The binder covers a β-sheet face of a FixH family protein from an Acidobacteriaceae bacterium, together with the neighbouring loops and part of the N-terminal region. This surface mixes charged and polar side chains with small hydrophobic patches. The starting design, a 91-residue minibinder of six strands and a helix, meets it mainly through its own sheet. All structures and binding effects described here are computed rather than measured.

Target sequence: MKWLAFEEPAQNGRSVERAAGRAAGFYPCLGARSRALCALVACAFGLLFAQERPGNFQLRLEPTAVLQANAPIPFRITVKDALGKPLIAAKVTLQIETPQHEQAKVFQAPAIDQGVYMAKPVFPSAGLWNVYVEARRNDEMTARTSEYNVRESLE

Starting binder sequence: EIEIEIEDDDGIRVRLFHFDGDEEVYYIFLYSPSGKKVYRISVYKEDGKYRIFLRRENDPRIVSFKFKNPEDAREALKLILELVVEDLRRQ

Modelled complex:
């Protein structure tokens, strides 16, 4: 996977070494610590403050069957824009994992109607599960995590 | 699709999912050693552009980045990952 192999970014024509010394906690940066700190500061100022905003979509997540282990459980995901209109042609995914972040699985949620998407996760065991959903279209995304108690299988 | 899980020496866990269907998508989830702090990163290519979405669990704010070429997106993702890992090591 080549796109994870990076060179250090060039500074924006300013080489500012205001951060002092070699502090612990930089891994896996090789090379001068002050260059890495300048890149991180520029990134933080330019990227985080300029582009940060709340997600704008309205997300509703509803299981449509009893939550039982080892069975496909249909989850209806309703997505609306900020004006309350159905969000059509969004990409919707659902992830399950335990509260200890074990047994994670990702499921796609294809559209079943305008602004309505459906995923059918299978929970491998009873107990508490976190269900993470994200919906995105173009440059906008909204995500949420909800917790559910999954019952033992009756069969 | 590809699923990879890595744990570093400090107990930071990283889970990566890669889907290469009608669009190429990466999900990168990073967990502090205690599991109490979680970062979720989504990277995808759409209309010839690369988009990175970054959020913390239980924070409604989402930081987004858009790049025209893959080299800029890779450099930004590397820097984002370094910042996230640094924050997670303090937990």
């Amino acid at each position: 996977m080549k796109w994870l192999a990076f060179e250090e970014p060039a500074q924006n024509g300013r080489s500012v070494e205001r951060a002092a010394g070699r502090a612990a906690g930089f891994y896996p940066c090789l090379g001068a610590r002050s260059r890495a700190l300048c890149a991180l500061v520029a990134c933080a100022f330019g990227l985080l403050f300029a582009q940060e905003r709340p997600g704008n979509f309205q997300l509703r997540l509803e299981p449509t069957a009893v939550l039982q282990a080892n069975a496909p459980i249909p989850f209806r995901i309703t997505v609306k824009d900020a004006l309350g209109k159905p969000l059509i042609a969004a990409k919707v995914t659902l992830q399950i994992e335990t509260p200890q972040h074990e047994q994670a699985k990702v499921f796609q949620a294809p559209a079943i109607d305008q602004g309505v998407y459906m995923a059918k996760p299978v929970f491998p065991s009873a107990g508490l599960w976190n269900v993470y959903v994200e919906a995105r279209r173009n440059d906008e995304m909204t995500a949420r995590t909800s917790e559910y108690n999954v019952r033992e299988s009756l069969e | 699709e590809i699923e990879i899980e890595i744990e570093d020496d400090d107990g930071i866990r990283v889970r990566l999912f890669h889907f290469d269907g009608d669009e190429e998508v990466y999900y990168i989830f990073l967990y502090s050693p205690s599991g109490k702090k979680v970062y979720r990163i989504s990277v995808y290519k759409e209309d010839g552009k690369y988009r990175i979405f970054l959020r913390r669990e239980n924070d409604p704010r989402i930081v987004s980045f858009k790049f025209k070429n893959p080299e800029d997106a890779r450099e930004a993702l590397k820097l984002i990952l370094e910042l996230v890992v640094e924050d997670l090591r303090r937990q």

Each candidate carries mutations in the binder and is compared with the parent sequence, the best design up to that point.

## Candidate 1

At first look, R51K/F53L/R61E is predicted to hurt binding. In the parent sequence, R51 and R61 form salt bridges with target D139 and E52 respectively, while F53 rests against target D139 and M141. Reversing the charge at position 61 may repel target E52, but no reliable model of the complex emerges to confirm this.

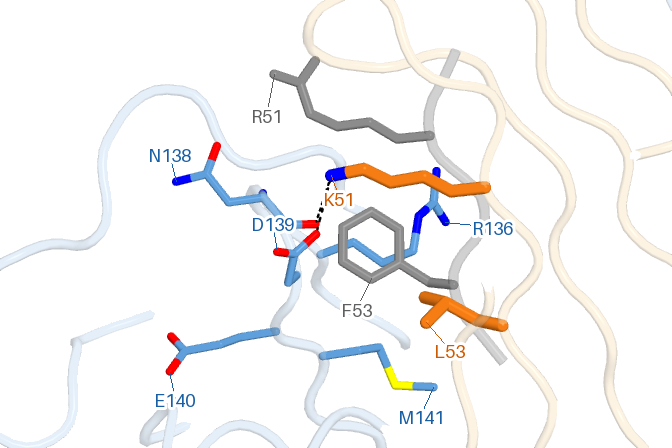
F53L and R51K near target N138, D139 and M141, with old side chains in gray, new ones in orange and target residues in blue. These views use one predicted model apiece and draw its polar contacts as dashes; the discussion ignores those that don't recur across predictions.

## Candidate 2

The predicted affinity of Y31H/R61H/F65Y is severely compromised. The mutations replace a hydrogen-bond partner of target E97, the salt-bridge partner of target E52 and a ring lying against target L47. The candidate cannot be placed with confidence, so its contacts are unknown.

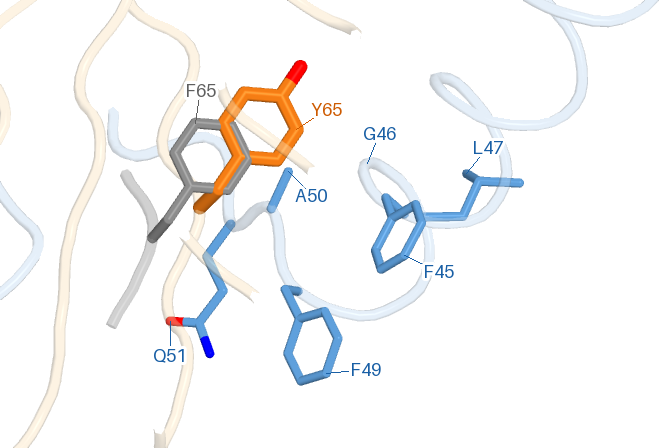
F65Y beside target L47, F49 and A50.

## Candidate 3

Consider next L54D/S64E/E82I, which greatly harms modelled binding. Of the original residues, only S64 even grazes the target, and the new complex has no dependable arrangement. Lost contacts therefore explain little, although aspartate, a poor strand former, may destabilize the binder's sheet.

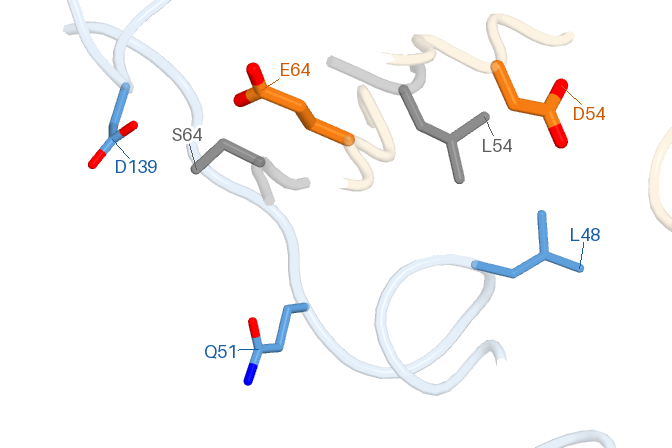
S64E and L54D with target L48, Q51 and D139.

## Candidate 4

For F29N/V63R/E75K, the prediction is that binding improves greatly. Binder N29 hydrogen-bonds to target Q95, where phenylalanine only packed, suggesting that an amide better suits this polar spot. Binder R63 merely brushes target Q51 and E52, and K75 makes no lasting contact. The binder also shifts, giving up a salt bridge to target R136 and a hydrogen bond to target T93, so no single change can take the credit. This candidate becomes the parent sequence.

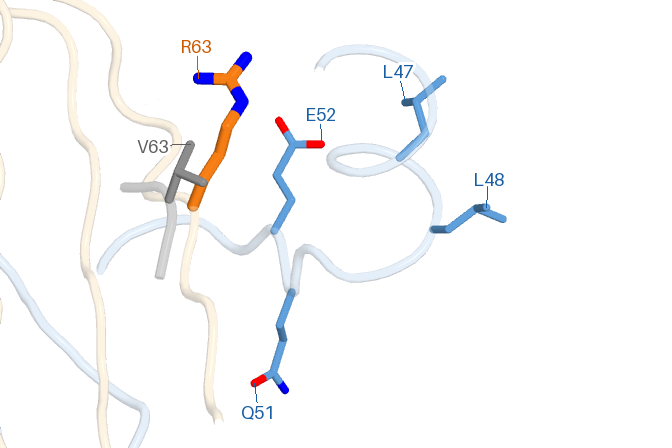
V63R near target Q51 and E52.

## Candidate 5

The expected consequence of E7G/V14F/Y50L is weakened binding. Binder Y50 lies against target W3, whereas leucine only skims target M1. Positions 7 and 14 have no stable target contact before or after, but the binder moves and its R15 loses a salt bridge to target E97.

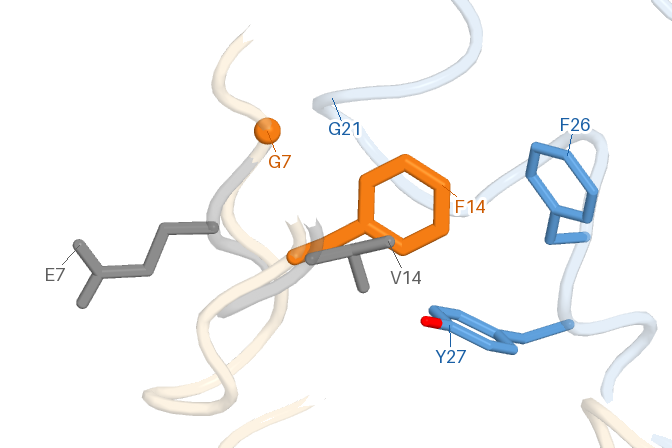
E7G and V14F with target G21, F26 and Y27, the old binder superimposed on the new pose.

## Candidate 6

With Y27F/S64I/F65W, predicted binding improves. Binder F27 keeps the ring's contacts with target T93 and V106 and adds target E134. Position 64 exchanges a backbone hydrogen bond to target Q51 for packing against target D139, and position 65 moves from target A50 to F49. Binder L83 also reaches target A42. Broader nonpolar contact plausibly underlies the gain, and all three mutations are carried forward.

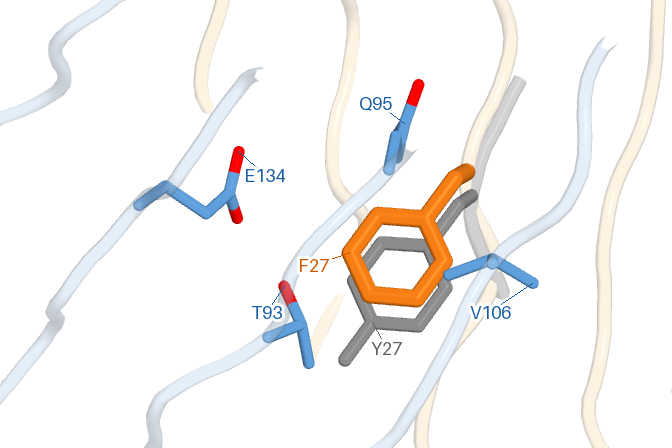
Y27F among target T93, V106 and E134.

## Candidate 7

On computed evidence, E1Q/R15V/E82M seems neutral for binding. Valine gives up all of binder R15's contacts, including its salt bridge to target E97. Meanwhile, binder Q1 gains a hydrogen bond to the backbone of target V106, and M82 touches target C29 as well as C38. These changes may offset one another, and the parent sequence is kept.

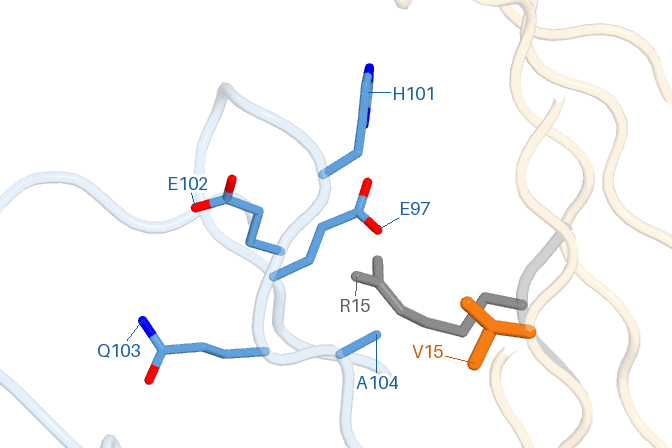
R15V facing target E97, H101 and A104.

## Candidate 8

The modelled affinity of L16Y/F19M/R40F is reduced. Binder F40 still meets target Y132 but cannot reproduce arginine's hydrogen bond to target Q95 or salt bridge to target E97. Binder M19 loses the contact phenylalanine made with target F107. These losses apparently outweigh the new packing of binder Y16 against target M1.

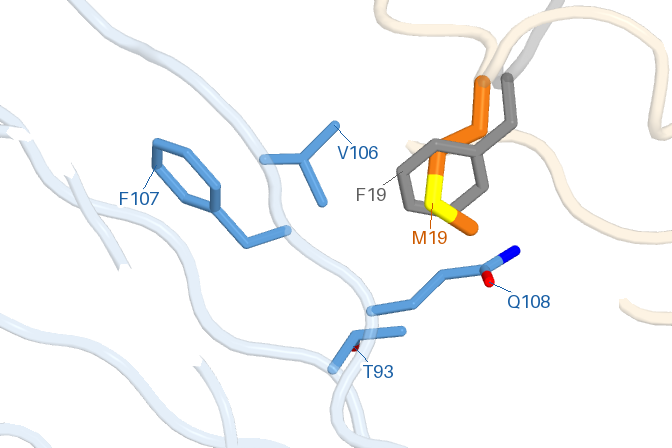
F19M beside target V106, F107 and Q108.

## Candidate 9

We turn to R13A/R15Q/E82M, which lowers predicted binding. Alanine removes binder R13's hydrogen bonds to the backbone of target Q100 and H101. Binder Q15 retains its bond to target H101 but not the salt bridge to target E97, and position 82 leaves target C38 as the binder shifts. Since candidate 7 tolerates both E82M and the loss of R15, the likelier cause is losing R13, or both arginines together.

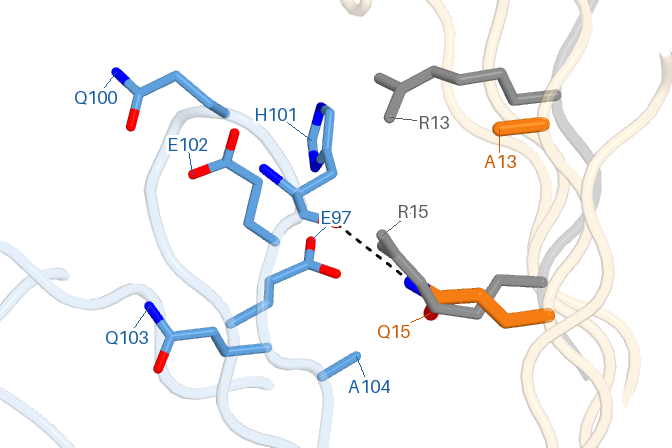
R15Q and R13A near target E97, Q100 and H101.

## Candidate 10

For N29Y/V38N/R89Y, the models indicate that binding worsens sharply. Binder Y29 still hydrogen-bonds to target Q95, N38 gains a bond to target H101, and Y89 removes a positive charge near target R35. Elsewhere, binder E57 loses its hydrogen bond to target T145 and binder R74 leaves target W3. The contacts do not readily explain so large a decline.

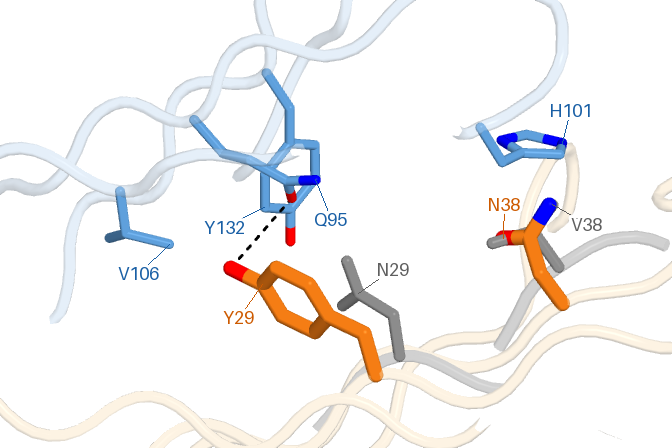
N29Y and V38N with target Q95, H101 and V106.

## Candidate 11

The computed consequence of F27Q/N29S/E82L is weaker binding. Binder Q27 hydrogen-bonds to target T93 and E134 but no longer covers target V106. The shorter S29 scarcely reaches target Q95, which also loses its bond to binder R40, and position 82 parts from target C38. The new polar contacts seem a poor exchange for those lost.

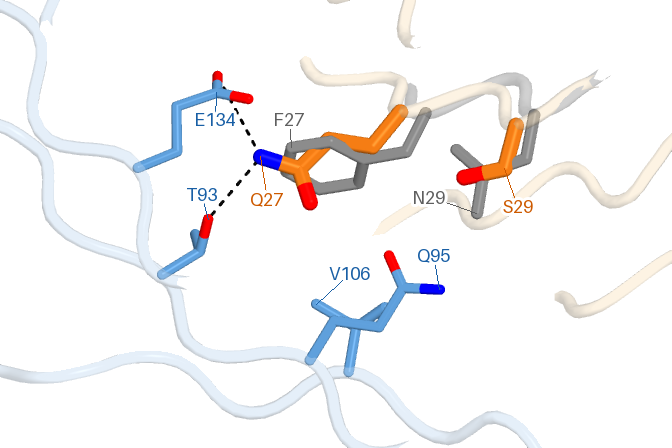
F27Q and N29S opposite target T93, Q95, V106 and E134.

## Candidate 12

In the case of G21D/S42T/L79I, binding is predicted to improve. From previously unengaged positions, binder D21 hydrogen-bonds to target Q108 and I79 settles against target F45. Threonine keeps serine's hydrogen bond to target E134 and adds packing against target E134 and R136, presumably through its extra methyl group. Any of these could contribute, and all three mutations enter the parent sequence.

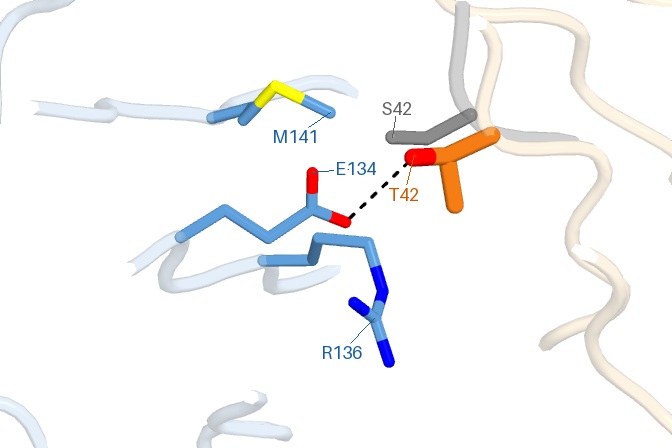
S42T beside target E134, R136 and M141.

## Candidate 13

As modelled, F19Q/F27Q/R55F appears to hurt binding badly. Binder F19 and F27 together span target T93, V106 and their neighbours. Of these contacts, Q19 keeps only target V106, while Q27 offers only a hydrogen bond to target E134. Binder F55 lies against target Y132 and A143 but lacks arginine's hydrogen bond to the former and its salt bridge to target E134. The binder shifts, and lost packing and lost charge pairing may both be responsible.

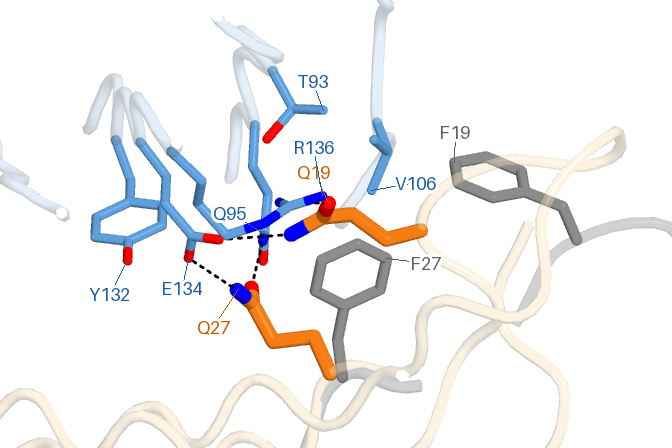
F19Q and F27Q with target T93, V106 and E134, the old binder superimposed on the new pose.

## Candidate 14

The expected affinity of I6L/R40K/Y44W is essentially unaltered. Binder K40 loses the hydrogen bond to target Q95 but preserves the salt bridge to target E97. Set beside candidate 8, this suggests that positive charge is what matters here. Binder W44 extends its packing to target R137 and N138 without evident net benefit, and position 6 stays out of contact. The parent sequence stands.

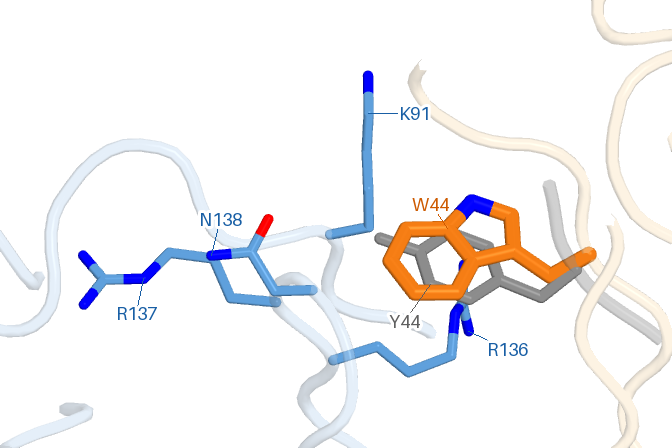
Y44W among target K91, R136, R137 and N138.

## Candidate 15

Consider now V38A/K45R/R51Y, which leaves predicted binding about the same. Position 38 still only grazes target H101, and position 45 still rests on target W3. Binder Y51 keeps the packing against target N138 and D139 without arginine's hydrogen bond or salt bridge, suggesting that these are dispensable. The mutations are not retained.

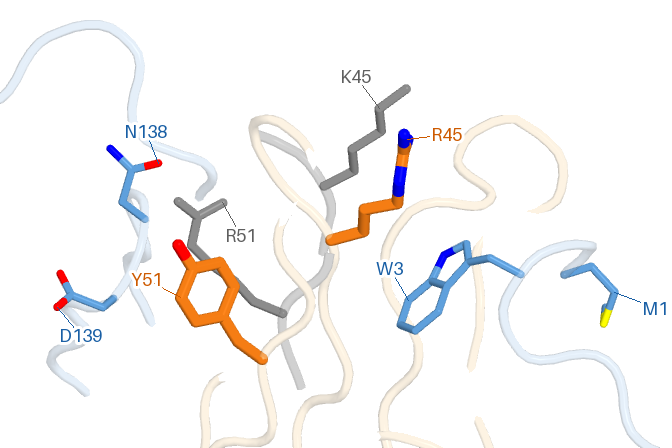
R51Y and K45R with target W3, N138 and D139.

## Candidate 16

For I4V/I6T/A73Q, the computed result is that binding roughly holds. Positions 4 and 6 make no persistent target contact in either design, and position 73 loses its contact with target W3. The binder shifts and gains hydrogen bonds to the backbone of target E102 and N138, which may compensate. The parent sequence is unchanged.

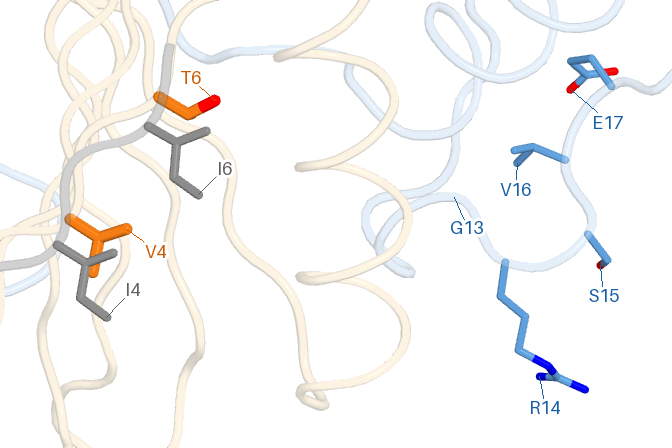
I6T and I4V with target residues G13 to E17.

## The resulting interface

The best design overall is candidate 12, which combines F29N/V63R/E75K, Y27F/S64I/F65W and G21D/S42T/L79I. It is predicted to bind far better than the starting design, and its interface is modelled with confidence.

Final binder sequence: EIEIEIEDDDGIRVRLFHFDDDEEVYFINLYSPSGKKVYRITVYKEDGKYRIFLRRENDPRIRIWKFKNPEDARKALKIILELVVEDLRRQ

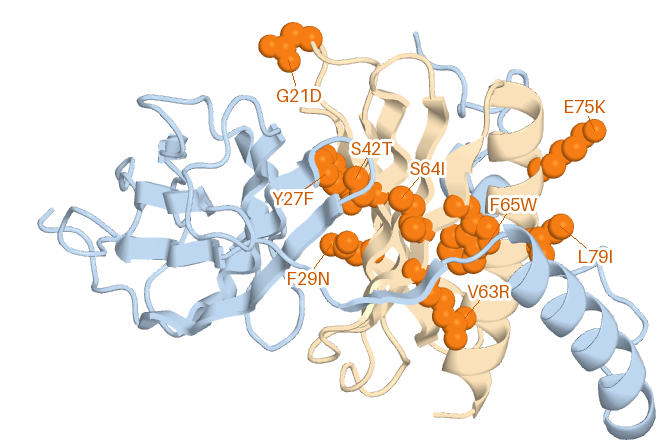
The whole final complex, with the target in pale blue, the binder in pale orange and side chains that differ from the start as orange spheres.

Because mutations are tested in groups, preferences at single positions remain inferences. The predictions favor phenylalanine at binder positions 19 and 27, covering target T93 and V106, alongside compact polar residues: asparagine at 29 for target Q95, threonine at 42 for target E134 and aspartate at 21 for target Q108. They favor positive side chains opposite acidic ones, with binder position 40 facing target E97, 55 facing target E134, and 61 and 63 facing target E52. Binder R13 and R15 hold the backbone of the target loop around H101. Hydrophobic residues complete the interface, with binder I64 against target Q51 and D139, and binder W65, I79 and L83 against target F49, F45 and A42 respectively.

The models tolerate lysine at binder position 40, tryptophan at 44 and tyrosine at 51. They disfavor designs that replace the rings at 19 and 27 with glutamine, exchange N29 for serine or an aromatic residue, remove R13 and R15 together, or give up the positive charge at 40, 55 or 61.